# Mutating a minibinder against a YciI family protein

The target was a YciI family protein from Dasania, or possibly a single domain of it. The binder was a helical miniprotein of 86 residues.

Target sequence: MQFLVTALDGTDELAPQRRSDAREEHLKGAKALKDSGHILEVGPILSDDDKMIGSFILCEFDSRAALEDCLNNDIYSKTGVWVNIDIKPVKVAFR

Starting binder sequence: SSSEEEELEEFRILIRELEEVVERLKKLAAYREDDLDAAIKIYERYLKRFEKIAEEGKATKFDLKAIRIIIKTLRKLADAVEKELQ

Predicted complex (target, then binder):
Amino acid sequence: MQFLVTALDGTDELAPQRRSDAREEHLKGAKALKDSGHILEVGPILSDDDKMIGSFILCEFDSRAALEDCLNNDIYSKTGVWVNIDIKPVKVAFR
Amino acid sequence: SSSEEEELEEFRILIRELEEVVERLKKLAAYREDDLDAAIKIYERYLKRFEKIAEEGKATKFDLKAIRIIIKTLRKLADAVEKELQ
Repeated sequence: MQFLVTALDGTDELAPQRRSDAREEHLKGAKALKDSGHILEVGPILSDDDKMIGSFILCEFDSRAALEDCLNNDIYSKTGVWVNIDIKPVKVAFR
Repeated sequence: SSSEEEELEEFRILIRELEEVVERLKKLAAYREDDLDAAIKIYERYLKRFEKIAEEGKATKFDLKAIRIIIKTLRKLADAVEKELQ
């Protein structure tokens, strides 16, 4: 099953520092998931002035529950980088 | 196992460190015009989550990593605010 995840950062003044401090660990986890075929594409969501304000994840999981467990164990969830997570089922037209 | 007990003991120490940094930020926030309350409230919620994990006796290596990252982030903020007040 394919999903588009839109995860948004907080809007408080500490939000950029939270993301910065956790980013190295997050990228290790994301690389592992990309290597296993779970992540198809991943990257930051940018504001109009090029600031990181969230993450997008295009992914494949056996179920929504498997995806939710994976997201809940992401360092960005555990350290409070992401404050809102939206999950939409999708179908990729071209790969 | 004794490794799990050592990790839980370390996690409890880190919870005390987080409590101390949050209290330091609350004191510093009283001296500023800009409001740190939103950031403080976020970390008070995470502090409660970590206390529950410790109460359940199930701190993972990932939980230790997360709380250390949070402590580092908050210490940087507290140090920066203190420097501004000098």

The site was largely helical and drew on two stretches of the target, D12 to E25 and N73 to V83. Nothing was tested at the bench: all structures and effects on binding came from a model. Each variant was made from, and compared with, the best design so far, called the parent sequence. The starting binder had no reliably predicted pose.

## F50L

F50L, in the binder's second helix, left the modelled interaction essentially unchanged. The smaller leucine found no consistent contact with the target, and the parent sequence was kept.

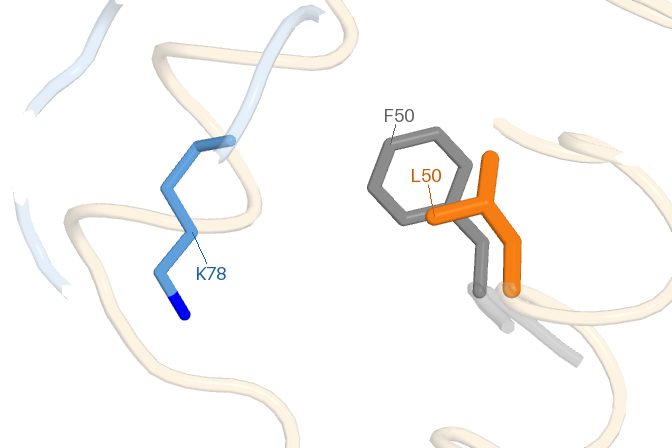
F50L is shown with target K78, with the old side chain in gray, the new one in orange and the target in blue. Throughout, dashed lines are the polar contacts of just the one model drawn; the discussion ignores those that don't recur across predictions.

## L36F

Making L36F in a binder loop had no appreciable effect on the modelled interaction. The pose was uncertain with either residue, so there were no contacts to interpret. The mutation was dropped.

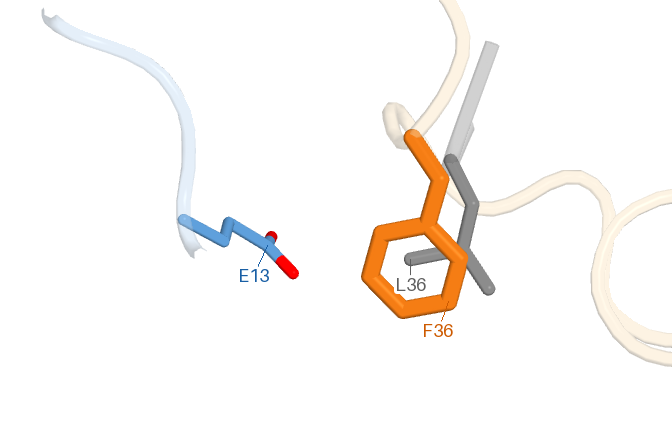
L36F is shown with target E13.

## F62I

With F62I, in the third helix, the modelled interaction became much stronger. A credible pose emerged, with I62 resting against target K78. Lysine has a long hydrocarbon stem beneath its charge, and a compact, branched side chain may have suited that surface better than a bulky ring. This variant became the parent sequence.

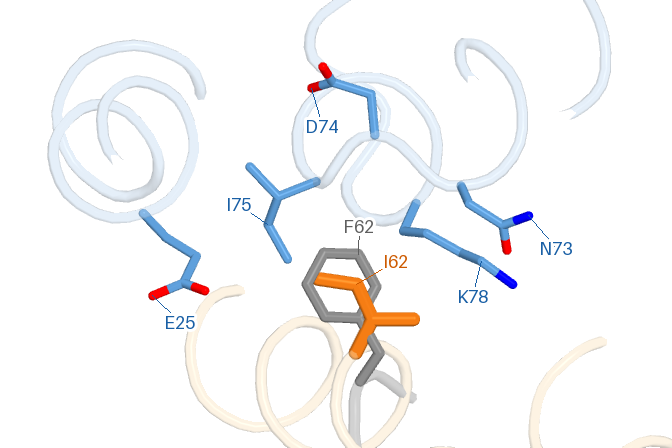
F62I is shown with target E25, N73, D74, I75 and K78.

## D63Q

At the next position along, D63Q weakened the modelled interaction and was discarded. D63 had formed a salt bridge with target K78, whereas neutral glutamine held no lasting contact. The negative charge probably mattered.

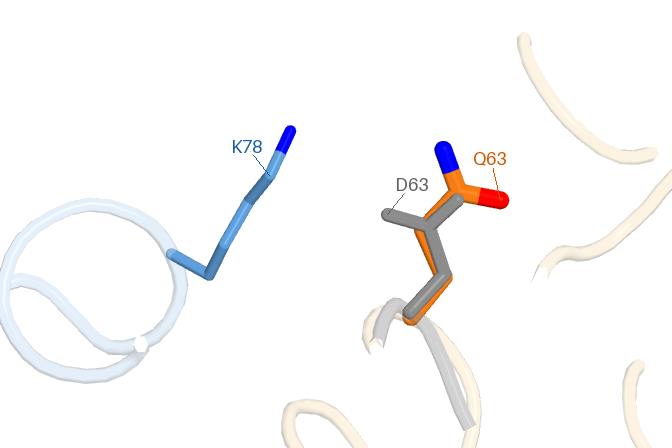
D63Q is shown with target K78.

## Y46H

The modelled interaction was about as strong after Y46H, in the second helix. Tyrosine had lain against target T79 and G80 and hydrogen-bonded to the G80 backbone. Histidine kept only the T79 contact, but binder R49 gained a hydrogen bond to the backbone of target K78, perhaps offsetting the loss. The parent sequence retained tyrosine.

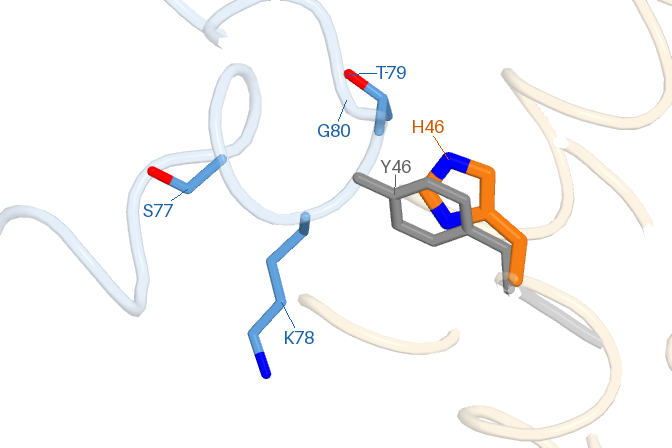
Y46H is shown with target S77, K78, T79 and G80.

## K65Y

K65Y, in the third helix, gave a weaker modelled interaction. Lysine had both pressed against target E25 and paired with its charge. Tyrosine preserved the packing but lost the salt bridge, apparently with nothing in exchange, and was not kept.

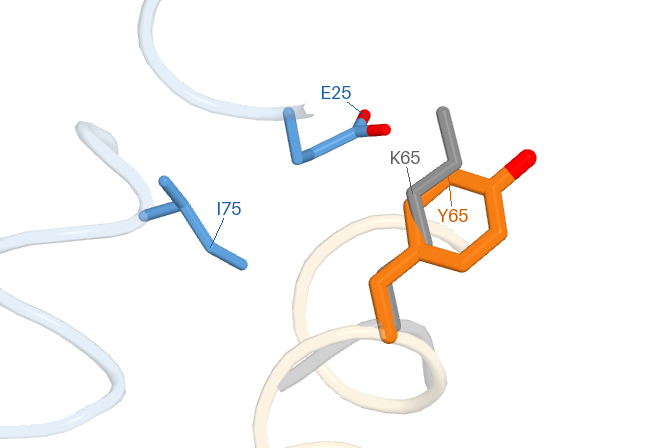
K65Y is shown with target E25 and I75.

## A66R

The modelled interaction weakened with A66R, also in the third helix. Alanine had sat against target K78, but the binder now adopted a different pose, with arginine on target L14. A long, positive side chain was probably hard to accommodate beside lysine. Alanine stayed.

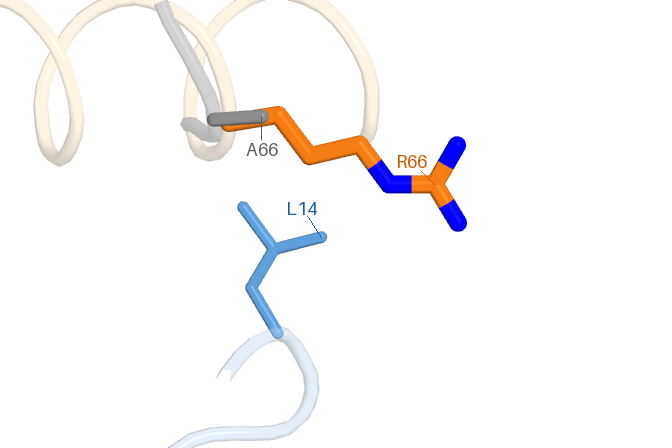
A66R is shown with target L14, with the old binder superimposed on the new pose.

## I62A

I62A made the modelled interaction far weaker and was rejected. Alanine still touched target K78, so the contact partner alone did not explain the drop. Together with the phenylalanine result, this suggested a size preference, with isoleucine filling space that a methyl group could not.

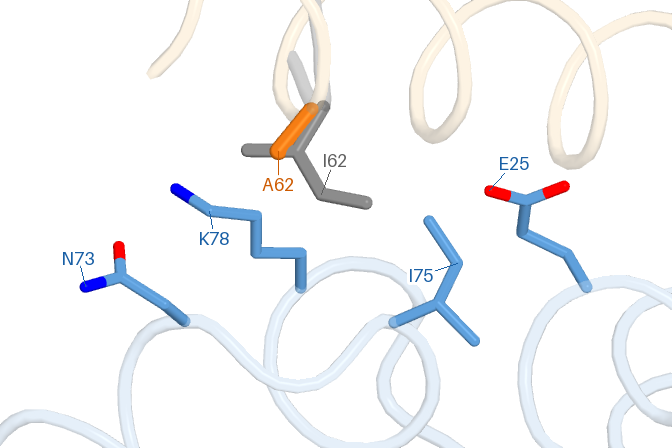
I62A is shown with target E25, N73, I75 and K78.

## K65I and L77G

Together, K65I and L77G in the third helix strengthened the modelled interaction, giving a new parent sequence. I65 gave up the salt bridge to target E25 but still lay against it and added hydrophobic contact with target I75, which tyrosine had not done. Binder residue 77 only grazed target L14, before and after.

Elsewhere, binder R32 gained a salt bridge to target E13, and binder A39 settled against target D12 and L14, while binder Y46 lost its hydrogen bond to target G80. Neither mutation was tried alone, so the credit could not be divided.

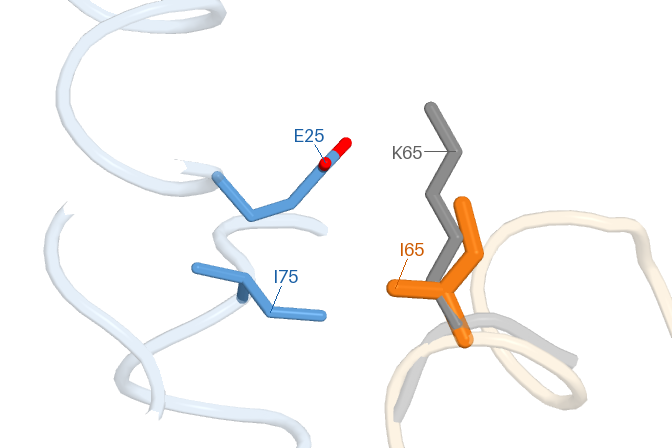
K65I is shown with target E25 and I75.

## L25F

L25F, in the first helix, produced a stronger modelled interaction. Leucine had scarcely reached target L14, whereas the larger phenylalanine packed against it. Binder I42 also came to rest on target R18, and binder Y43 on target L14. The ring plausibly completed a hydrophobic cluster around that leucine, and it entered the parent sequence.

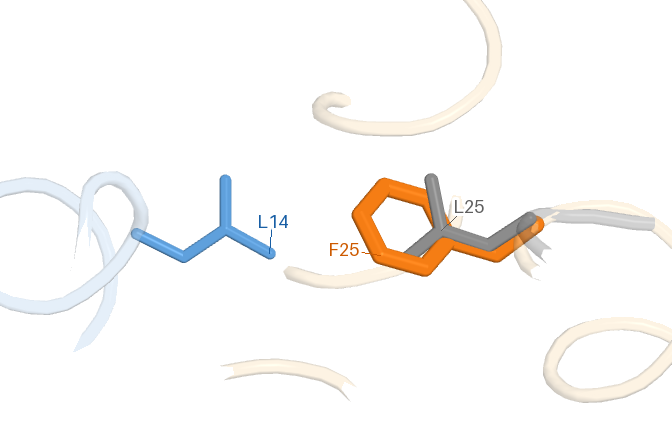
L25F is shown with target L14.

## D63G and K76H

Combining D63G and K76H in the third helix weakened the modelled interaction sharply. D63 had paired with target K78, while K76 had lain along target Q17 and formed a salt bridge with target D21. Neither replacement kept a stable contact, and the pose changed. Losing both charge pairs was a likely cause, though glycine can also destabilize a helix. Both mutations were discarded.

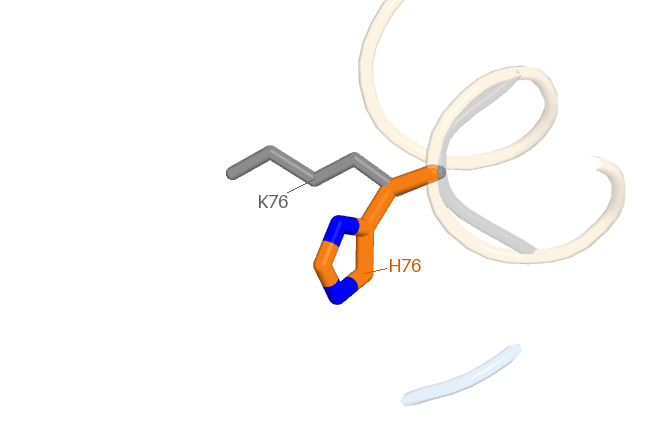
K76H is shown with the old binder superimposed on the new pose and no target residue near enough to draw.

## D63A

D63A on its own left the modelled interaction much weaker. With the salt bridge to target K78 gone, the binder had no dependable pose. Since alanine favors helices, the missing charge was a likelier explanation than a disrupted helix, in keeping with D63Q. The aspartate stayed.

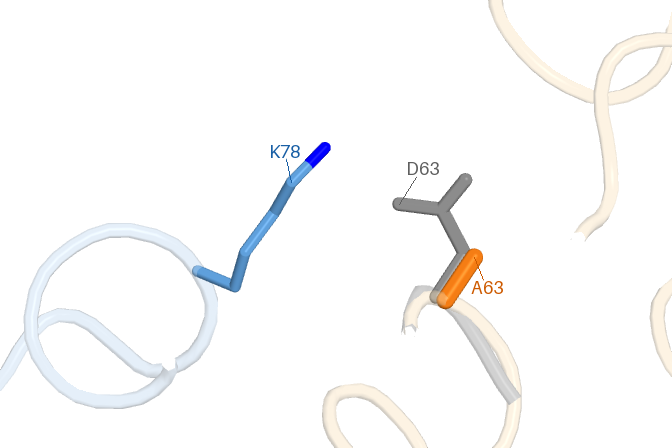
D63A is shown with target K78, with the variant superimposed on the earlier design's pose.

## I70T

The modelled interaction grew stronger with I70T, in the third helix. Isoleucine had packed against target T79, while threonine only brushed it, so the contacts did not account for the gain. A more polar residue may simply have suited this spot. The mutation joined the parent sequence.

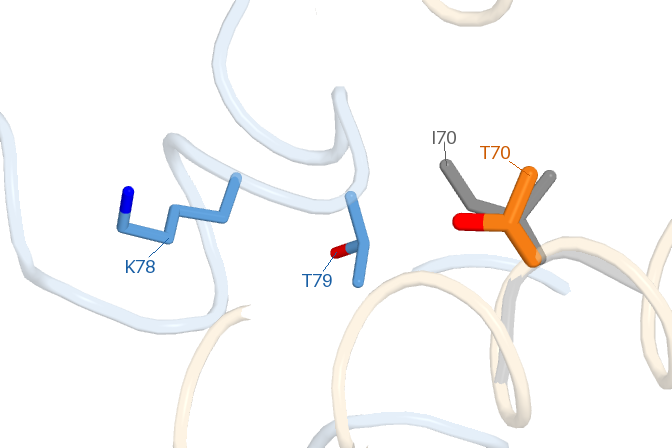
I70T is shown with target K78 and T79.

## F25R

Back in the first helix, F25R weakened the modelled interaction. Arginine gave up phenylalanine's packing on target L14 and made only glancing contact with target E13. Binder L36 lost its contact with target E13, although binder K76 gained packing on target D21. A charged group was presumably a poor partner for leucine, and phenylalanine stayed.

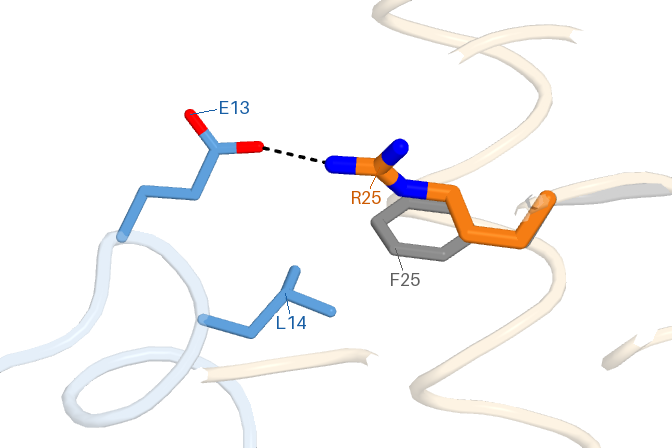
F25R is shown with target E13 and L14.

## F25H

A far weaker modelled interaction followed F25H, which was also dropped. Histidine hardly touched target L14, and packing was lost between binder I42 and target R18 and between binder K72 and target D21. A ring was apparently not enough when it was smaller and more polar.

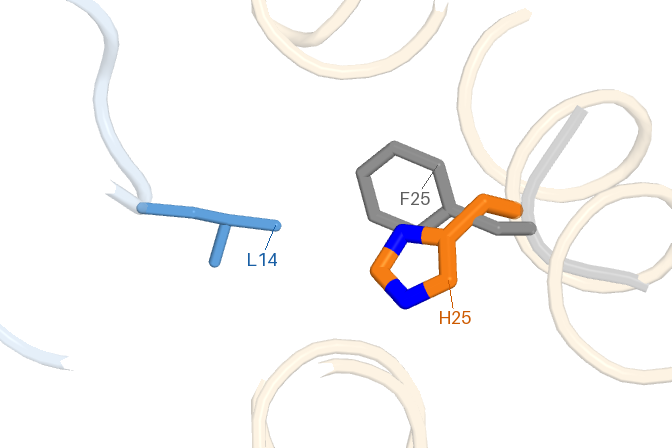
F25H is shown with target L14.

## T73W

T73W, in the third helix, greatly weakened the modelled interaction. Threonine had nestled against target Q17 and R18 and hydrogen-bonded to target D21. With tryptophan, no trustworthy pose remained, probably because the large ring could not fit so close to the target helix. Threonine was retained.

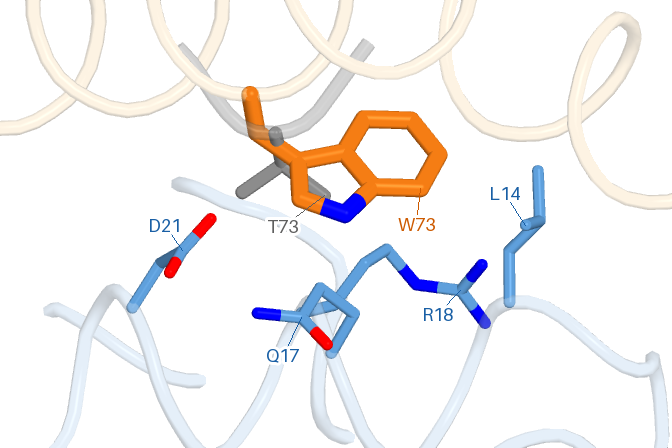
T73W is shown with target L14, Q17, R18 and D21.

## F25V

With F25V, the modelled interaction was weaker, and the parent sequence stood. Valine was hydrophobic but made no persistent contact in place of phenylalanine's with target L14. As with leucine, its reach seemed too short.

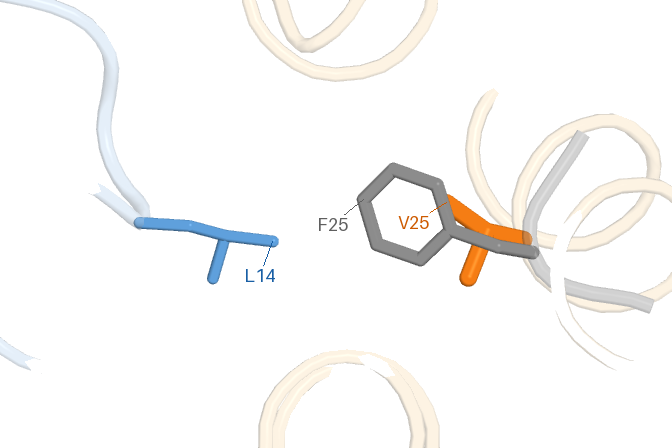
F25V is shown with target L14.

## I69M

I69M, in the third helix, also weakened the modelled interaction and was not adopted. Isoleucine had bridged both stretches of the site, touching target D21, A22, I75 and T79. Methionine traded D21 for E25 and kept the rest. Its flexible, unbranched chain may have filled this central space less snugly.

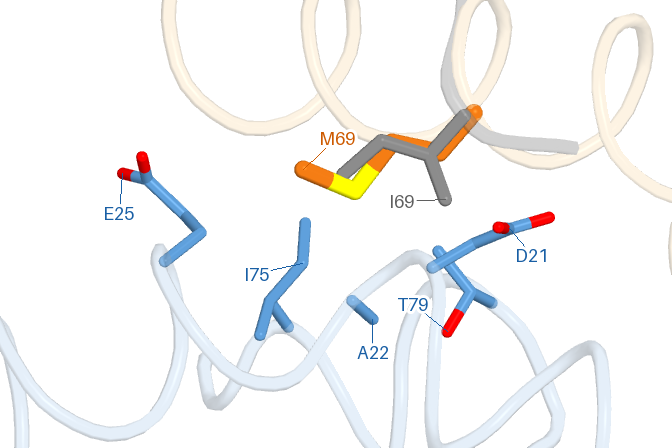
I69M is shown with target D21, A22, E25, I75 and T79.

## T70Q

T70Q made little difference to the modelled interaction. Where threonine had skimmed target T79, glutamine packed against it and hydrogen-bonded to its backbone. As with I70T, closer contact here did not mean better predicted binding, and threonine stayed.

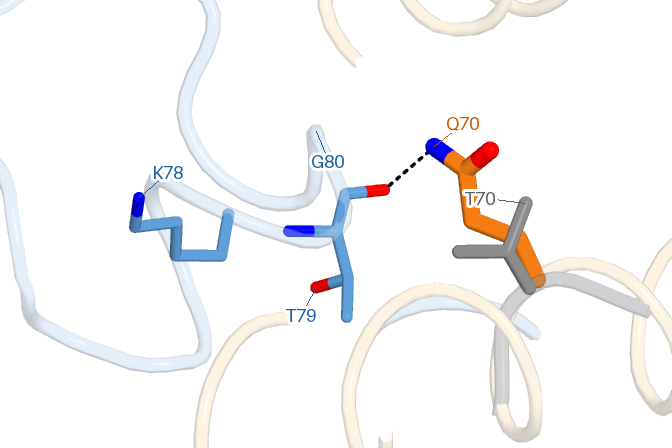
T70Q is shown with target K78, T79 and G80.

## The resulting design

The best design carried L25F, F62I, K65I, I70T and L77G. Its modelled interaction was far stronger than that of the starting binder, and its interface was predicted with confidence.

Final binder sequence: SSSEEEELEEFRILIRELEEVVERFKKLAAYREDDLDAAIKIYERYLKRFEKIAEEGKATKIDLIAIRITIKTLRKGADAVEKELQ

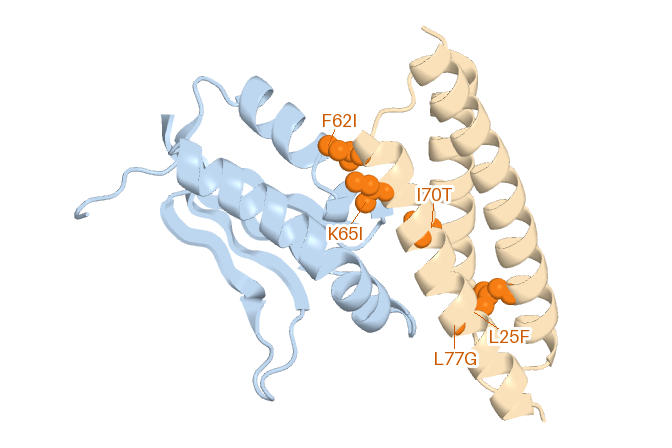
The final complex is shown with the target in pale blue, the binder in pale orange and the side chains that differ from the start as orange spheres.

## What this target wants from a binder

The predictions favored a third helix spanning both stretches of the site. Around target K78, they preferred a medium-sized, branched hydrophobe at binder position 62, a negative charge at 63 and a small residue at 66. Binder I69 suited the center, between target A22, I75 and T79. Binder I65 covered target E25 and I75, though its benefit was seen only alongside L77G. A small hydrogen-bonding residue at binder position 73 and a positive one at 76 complemented target D21, although 76 was never changed alone.

Target L14 favored a large, nonpolar ring at binder position 25. Nearby, binder A39, I42 and Y43 covered target L14 and R18, and binder R32 paired with target E13, though these positions went untested. Binder position 46 tolerated tyrosine or histidine, and position 70 did better with polar residues than with isoleucine.

The predictions argued against removing the charge at binder position 63, placing bulky residues at 66 or 73, straying far from isoleucine's size at 62, using tyrosine at 65 or methionine at 69, and putting short or polar side chains at 25.